Side-chain replacements in a minibinder directed against an acyl carrier protein

A conserved serine, which in acyl carrier proteins bears the phosphopantetheine arm, marked the site addressed here on a target from Pseudomonadota. None of the binders was made or assayed, and all structures and outcomes were computed.

Target sequence: MNARDPVELARAALLGVAPDLAGERIEPDTPFRDQFDFDSMDFMHFVAGLAKTTGLDIPERDYPRLQSLRDCARYLEEHGWRAA

Starting binder, 93 residues: SRRFDVFPDYFSEEAEEEIERILEEYARGEIGKAEVARRLARVLERELPELVREVGREEIERHIRRLLEHAGRDPEGLVFLFYRLVDDLVRAQ

Computed backbone of the complex, before any changes:
């Protein structure tokens, strides 16, 4: 696992909330809630974990941009989480 | 009208504006969680009566209060989280 890969960072945060997904294929372009049970509490815990791992301040107004692995990766890239 | 692309069109424009006003008042500290939950549940009773009948008014208010316990005070974020909660409840039926 490449710790600087934004998709892998998002996946790791997801597994922190839902460890039963380990080993499961998660479609990058499909919203989380369309693939598995992922309620609003799960989502808020996911964002908290992602923020903690990355050191980013993720304001609640940005939450609509974090609905899939691809969305999260794009968001992280915008905040400098890819190789410069 | 569709306030967010990721959700179905649940609410009239008037209801969307009402939801925003309620959550803005909460964000400013003008009303508390219980009052927000009561007012938002009333909007749902009007706009999505089948949902309220299936889930129950008290249970909807409990979901809203729990959401507010974990959320911050950003009005735009609160609106998104409320819409998501409604969509979660609809999908669970």
């Amino acid at each position: 696992m490449n710790a600087r890969d934004p998709v892998e960072l998002a996946r790791a945060a997801l597994l922190g909330v839902a460890p039963d997904l380990a080993g499961e294929r998660i479609e990058p372009d499909t919203p989380f809630r369309d693939q598995f049970d992922f309620d609003s509490m799960d989502f808020m815990h996911f964002v908290a974990g992602l923020a903690k791992t990355t050191g980013l301040d993720i304001p609640e107004r940005d939450y609509p941009r974090l609905q899939s692995l691809r969305d999260c990766a794009r968001y992280l890239e915008e905040h400098g989480w890819r190789a410069a | 009208s569709r306030r967010f692309d990721v959700f179905p069109d649940y609410f009239s424009e008037e209801a969307e504006e009402e939801i925003e006003r309620i959550l803005e008042e909460y964000a400013r500290g003008e009303i508390g969680k219980a009052e927000v939950a009561r007012r938002l549940a009333r909007v749902l009773e009007r706009e999505l009566p089948e949902l309220v009948r299936e889930v129950g008014r008290e249970e909807i208010e409990r979901h809203i209060r729990r959401l507010l316990e974990h959320a911050g005070r950003d009005p735009e974020g609160l609106v998104f989280l409320f819409y998501r909660l409604v969509d979660d409840l609809v999908r669970a039926q």

The serine, Ser40, lay between a charged region of the target (Arg33, Asp34, Asp39) and a largely nonpolar surface (Met41, Phe43, Met44, Tyr63, Pro64) bordered by Glu60, Arg61 and Gln67. The binder approached with helices 4 and 5 and nearby loops. Each round modified the best design so far and was judged against it.

Round 1. F7A with R91P ranked lower and was discarded. The binder's Phe7 had grazed target Arg33, while Arg91 had rested against Arg33 and formed a salt bridge with target Asp34. The variant could not be placed reliably. Proline removes that charge and can distort a helix, although its effect was not isolated.

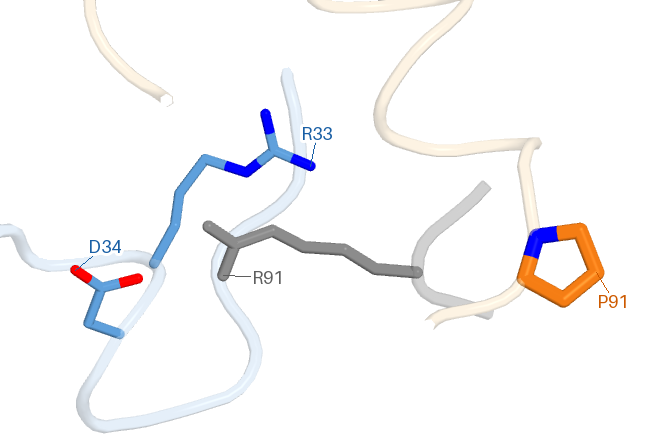
R91P near target Arg33 and Asp34, with the old side chain gray, the new one orange and target residues blue. Each close-up shows one of several predicted models, with close polar atoms joined by dashes; the discussion ignores those that don't recur across predictions.

Round 2. L85F was predicted to be neutral and was not kept. Leucine and phenylalanine alike only brushed target Ser40, so the larger side chain added no evident contact.

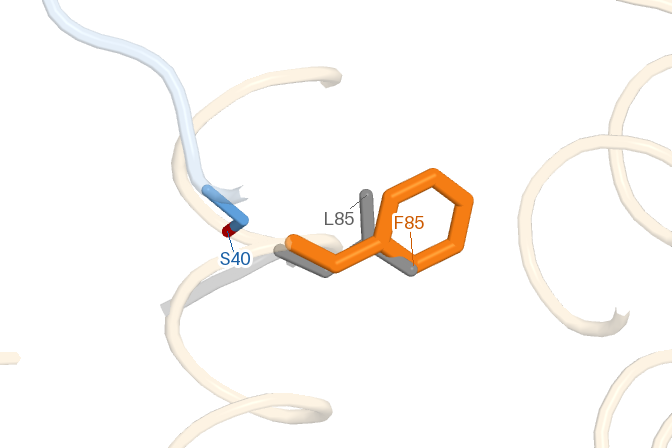
L85F beside target Ser40.

Round 3. H70Q left the ranking essentially unchanged, and histidine stayed. Glutamine, of similar length, lay against target Met41 and Met44 as histidine had. A new hydrogen bond from binder Arg84 to target Gln67 brought no clear benefit.

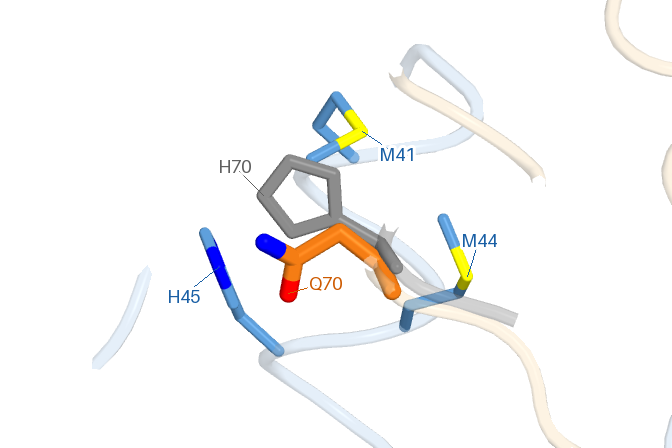
H70Q with target Met41, Met44 and His45.

Round 4. A71K with L81N underperformed severely in silico and was dropped. The binder's Leu81 had contacted target Met44 and Tyr63, and Ala71 had skimmed Met44 and Glu60. No dependable complex emerged, possibly because both replacements brought polar groups to a nonpolar surface.

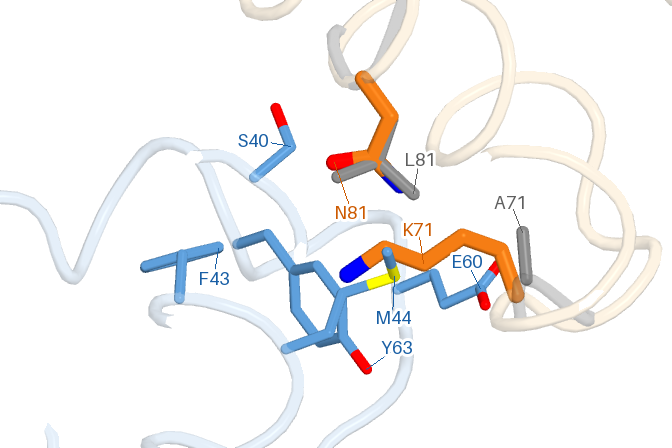
L81N and A71K, laid onto the earlier pose, near target Met44, Glu60 and Tyr63.

Round 5. L67K with A71E ranked far lower and was rejected. The binder's Leu67 had leaned on target Met41, and the variant's position was uncertain. Charges near the target's methionines would be costly to strip of water, which may account for the loss.

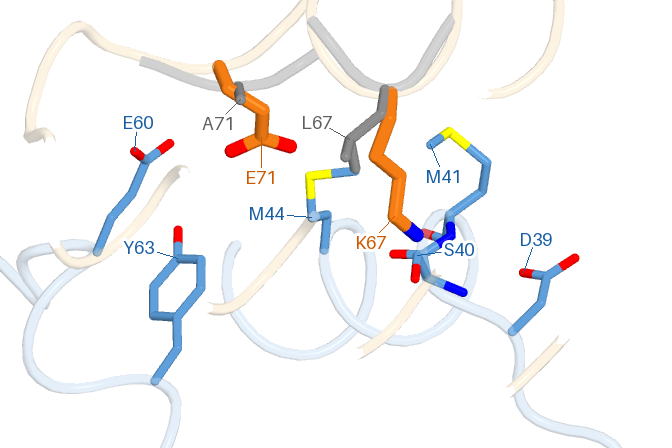
L67K and A71E, laid onto the earlier pose, near target Met41, Met44 and Glu60.

Round 6. F4H, R66Q and A71D together were predicted to be strongly deleterious and were set aside. The binder's Phe4 had covered target Pro64, and Arg66 had touched Met41. With no trustworthy arrangement to inspect, the loss could not be assigned among the three.

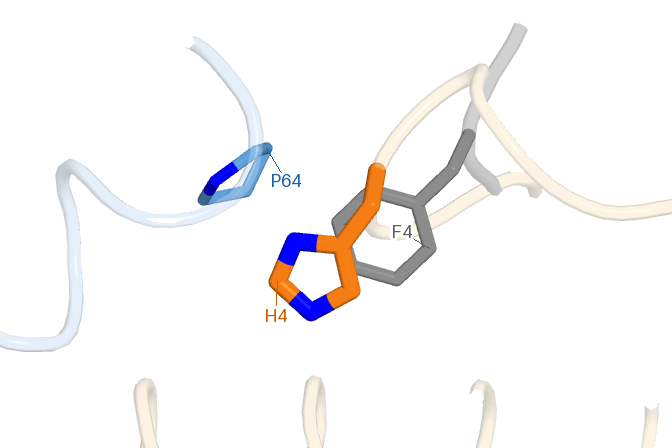
F4H beside target Pro64.

Round 7. With A71K and G72R, predicted affinity was much lower, and neither was retained. The backbone of binder Gly72 had hydrogen-bonded to target Glu60. Although positive side chains might seem suited to that glutamate, no credible complex formed; the loop may have needed small residues.

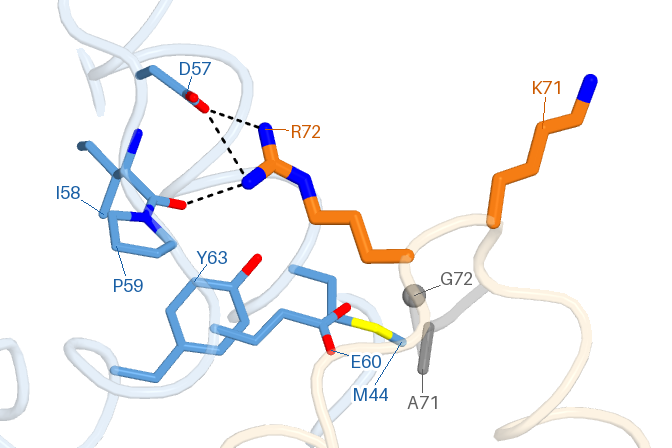
G72R and A71K near target Met44, Glu60 and Tyr63.

Round 8. F80M with D87P underperformed by a wide margin in silico, leaving the starting design in place. The binder's Phe80 had met target Tyr63, Pro64 and Gln67, and Asp87 had paired with Arg33. The variant, lacking both the ring and the charge and carrying a proline within helix 5, could not be positioned with confidence.

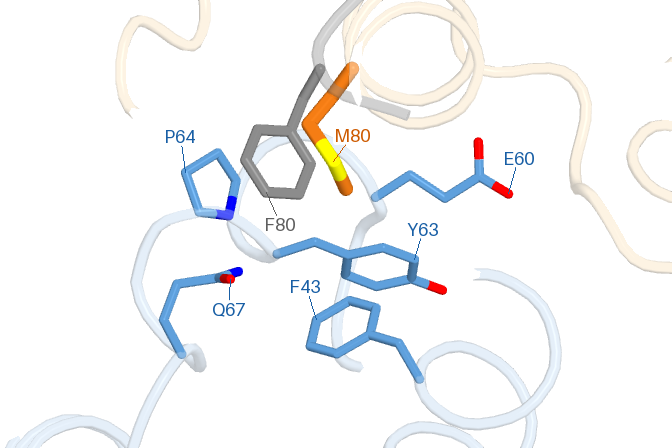
F80M near target Tyr63, Pro64 and Gln67.

Round 9. R84L with S88 in place of Asp88 (D88S) ranked far higher and became the best design so far. The binder's Arg84 had hydrogen-bonded to the target backbone at Phe38 and Asp39 and touched Phe43, but sat near the like charge of Arg33. Leucine instead nestled against Asp39, Ser40 and Phe43. Ser88 contacted Asp39, giving up the aspartate's bonds to Arg33 and Ser40, and the backbone of binder Val6 gained a hydrogen bond to Arg33. Relief of charge repulsion was a plausible cause, though the replacements were not separated.

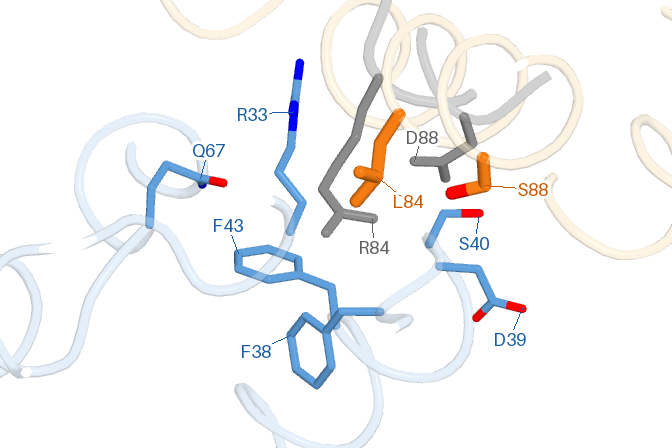
R84L and D88S among target Arg33, Asp39, Ser40 and Phe43.

Round 10. F7I, A71V and L84I jointly ranked lower and were not adopted. Binder position 7 lost contact with target Arg33, while Val71 reached Met44. Ile84 touched Arg33 and Ser40 but no longer Asp39 or Phe43, and binder Phe80 also left Phe43. Poorer coverage of that ring may have contributed.

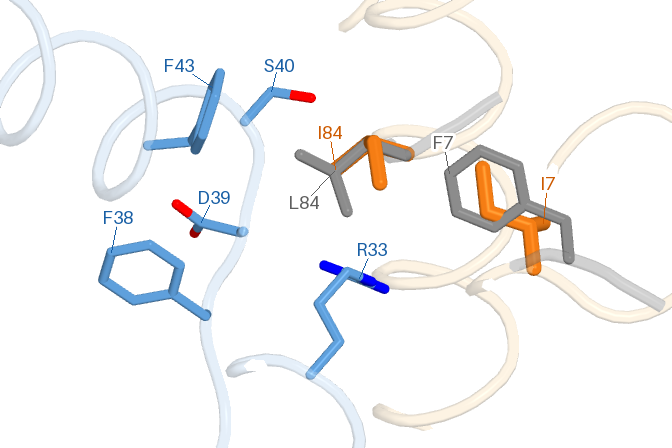
L84I and F7I near target Arg33, Ser40 and Phe43.

Round 11. F80K was predicted to be highly deleterious and was discarded. The binder's phenylalanine had spanned target Phe43, Tyr63, Pro64 and Gln67, and lysine yielded no reliable complex. This mostly nonpolar patch apparently accommodated a charge poorly.

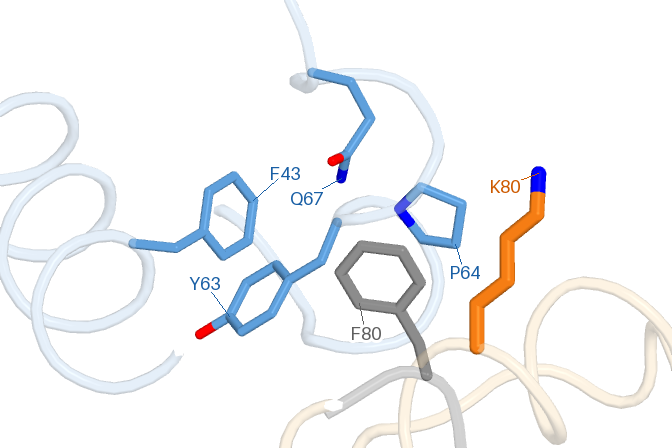
F80K facing target Phe43, Tyr63, Pro64 and Gln67.

Round 12. F80M underperformed in silico, so phenylalanine remained. Methionine preserved contact with target Phe43, Tyr63 and Pro64 but lost Gln67. A flexible nonpolar chain seemed to hold the patch better than lysine, yet less well than a flat ring.

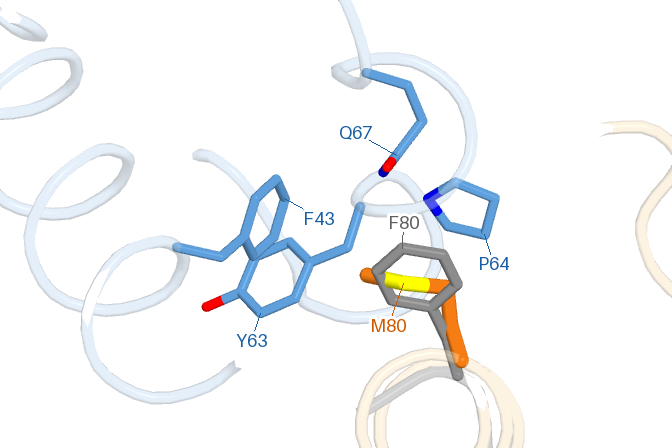
F80M facing target Phe43, Tyr63, Pro64 and Gln67.

Round 13. L84Y outperformed the best design so far in silico and succeeded it. Tyrosine kept leucine's contacts with target Asp39, Ser40 and Phe43, reached Arg33, and hydrogen-bonded to the backbone of Phe38. It probably gained by combining an uncharged ring with a polar tip, even though binder Asp74 lost touch with Glu60.

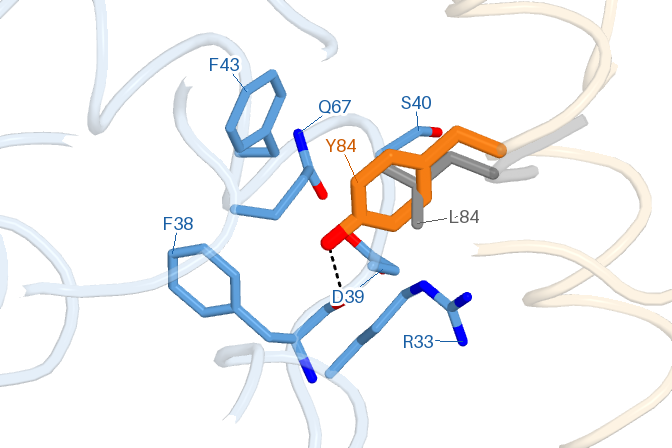
L84Y among target Arg33, Phe38, Asp39, Ser40 and Phe43.

Round 14. V6I ranked about the same and was not carried forward. Both residues touched target Gln67 and bonded to Arg33 through the binder backbone, an interaction needing no particular side chain. Binder Glu76 lost contact with target Arg61 at no evident cost.

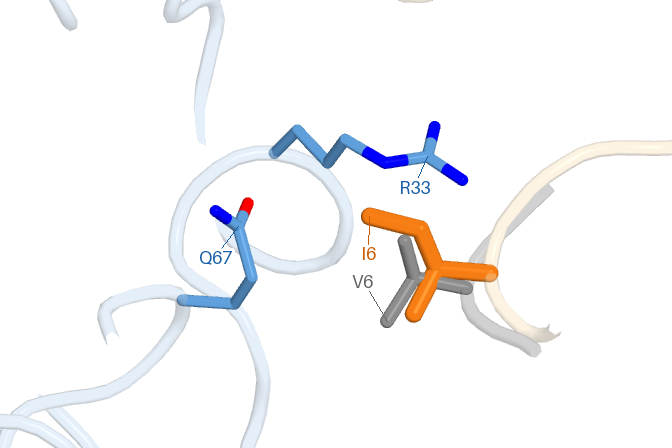
V6I with target Arg33 and Gln67.

Round 15. Predicted affinity was far lower for F80K with R91Y, and the pair was rejected. The binder's Phe80 had lain against target Tyr63, Pro64 and Gln67, and Arg91 had bonded to Asp34 and the Arg33 backbone. The complex was again unresolved. Since F80K alone had been similarly damaging, little could be learned about Tyr91.

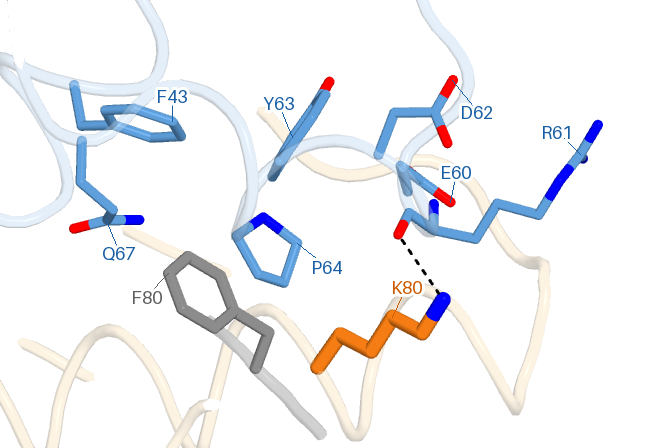
F80K near target Tyr63, Pro64 and Gln67.

Round 16. R66D, Y83E and S88D together were predicted to be beneficial and were carried forward. The restored binder Asp88 formed a salt bridge with target Arg33 and hydrogen bonds to the side chain and backbone of Ser40, despite the nearby negative Asp39. Position 66 lost its contact with Met41, and position 83 had no stable target contact before or after. Asp88 offered the most visible explanation, but the added negative charge elsewhere could also have mattered.

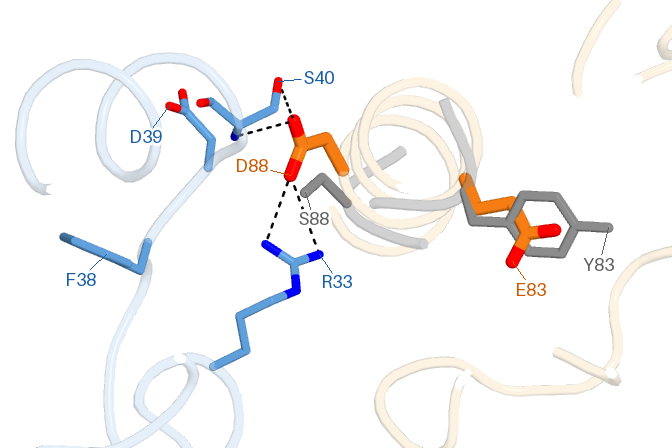
S88D and Y83E with target Arg33, Asp39 and Ser40.

Round 17. E83Y with Y84R ranked much lower and was dropped. Binder position 83 still made no lasting contact. Arg84 kept the hydrogen bond to the target's Phe38 backbone and added one to Gln67, but lost Asp39 and again set a positive charge beside Arg33. That repulsion was consistent with round 9, though not isolated here either.

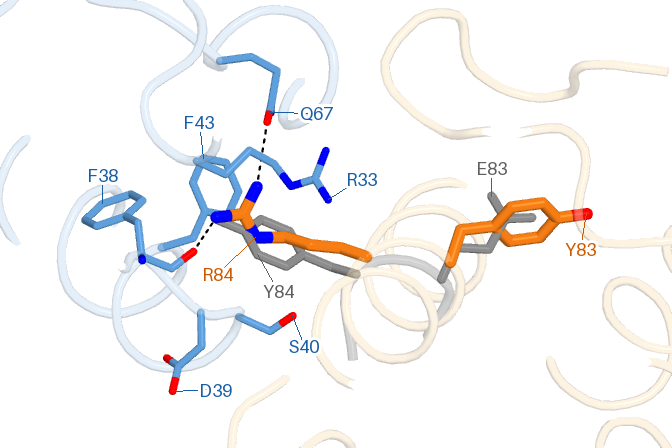
Y84R and E83Y near target Arg33, Phe38 and Gln67.

Round 18. Y84W underperformed sharply in silico, and tyrosine was retained. Tryptophan extended the contacts to target Gln67 but made no hydrogen bond to the Phe38 backbone. Binder Phe80 also lost Phe43, and Asp88 lost its salt bridge to Arg33, suggesting that the larger ring disturbed its neighbours.

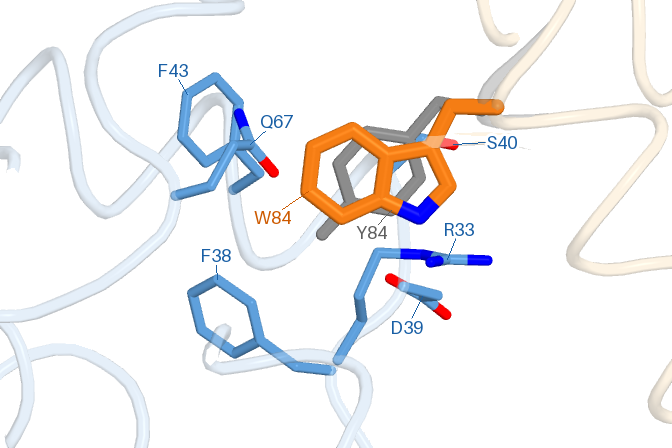
Y84W among target Arg33, Phe38, Phe43 and Gln67.

Round 19. G77E with D87S was predicted to be strongly deleterious and was not kept. The binder's Gly77 had only skirted target Glu60 and Arg61, whereas glutamate touched and hydrogen-bonded to Tyr63. Ser87 exchanged a salt bridge with Arg33 for a hydrogen bond. Binder Leu67 and His70 lost Met44, and Asp74 and Glu76 came near the like-charged Glu60, suggesting an unfavorable shift of the binder.

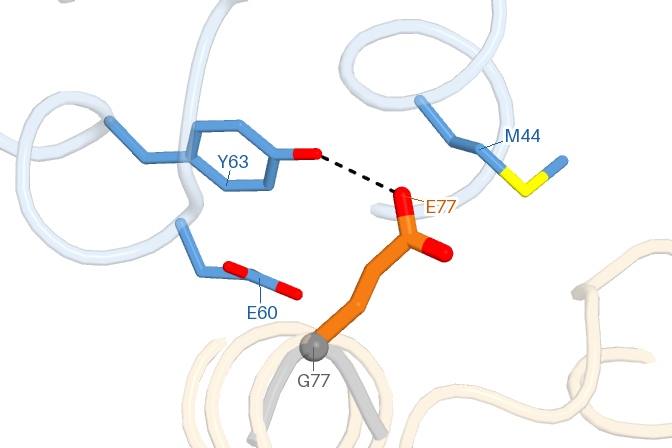
G77E, with the old binder laid onto the new pose, near target Met44, Glu60 and Tyr63.

The best design overall came from round 16. It differed from the start by R66D, Y83E and R84Y, ranked far higher, and had a confidently predicted interface.

Final binder: SRRFDVFPDYFSEEAEEEIERILEEYARGEIGKAEVARRLARVLERELPELVREVGREEIERHIRDLLEHAGRDPEGLVFLFEYLVDDLVRAQ

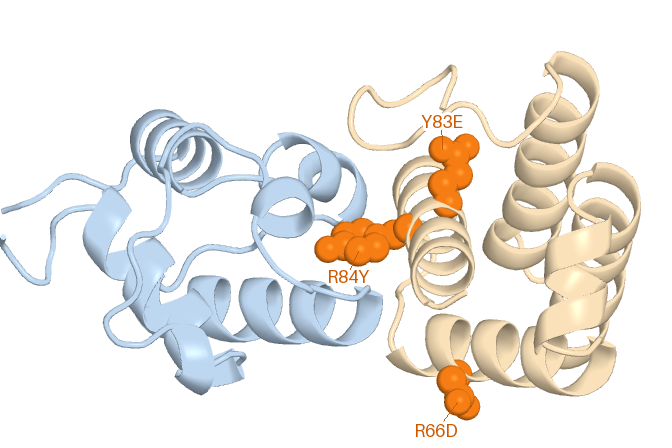
The final complex, with the target pale blue, the binder pale orange and side chains that differ from the start as orange spheres.

For this target, the predictions favored two aromatic residues on binder helix 5, both supported by single replacements: Phe80 over target Phe43, Tyr63 and Pro64, and Tyr84 beside Ser40, bonded to the Phe38 backbone. Lysine or methionine at 80 and tryptophan at 84 ranked lower, and arginine at 84, next to the target's Arg33, appeared unfavorable.

The remaining preferences rested mostly on combined replacements and were less certain. The favored design engaged target Arg33 with Asp87 and Asp88, Ser40 with Asp88, Asp34 with Arg91, and Arg61 with Asp74. Its Leu67, His70 and Leu81 covered the target's methionine surface, with glutamine tolerated at 70, while Phe4 met Pro64 and the Gly72 backbone bonded to Glu60. The predictions favored keeping binder positions 71, 72 and 77 small, and avoiding prolines in helix 5 and charged or polar residues at 67 and 81.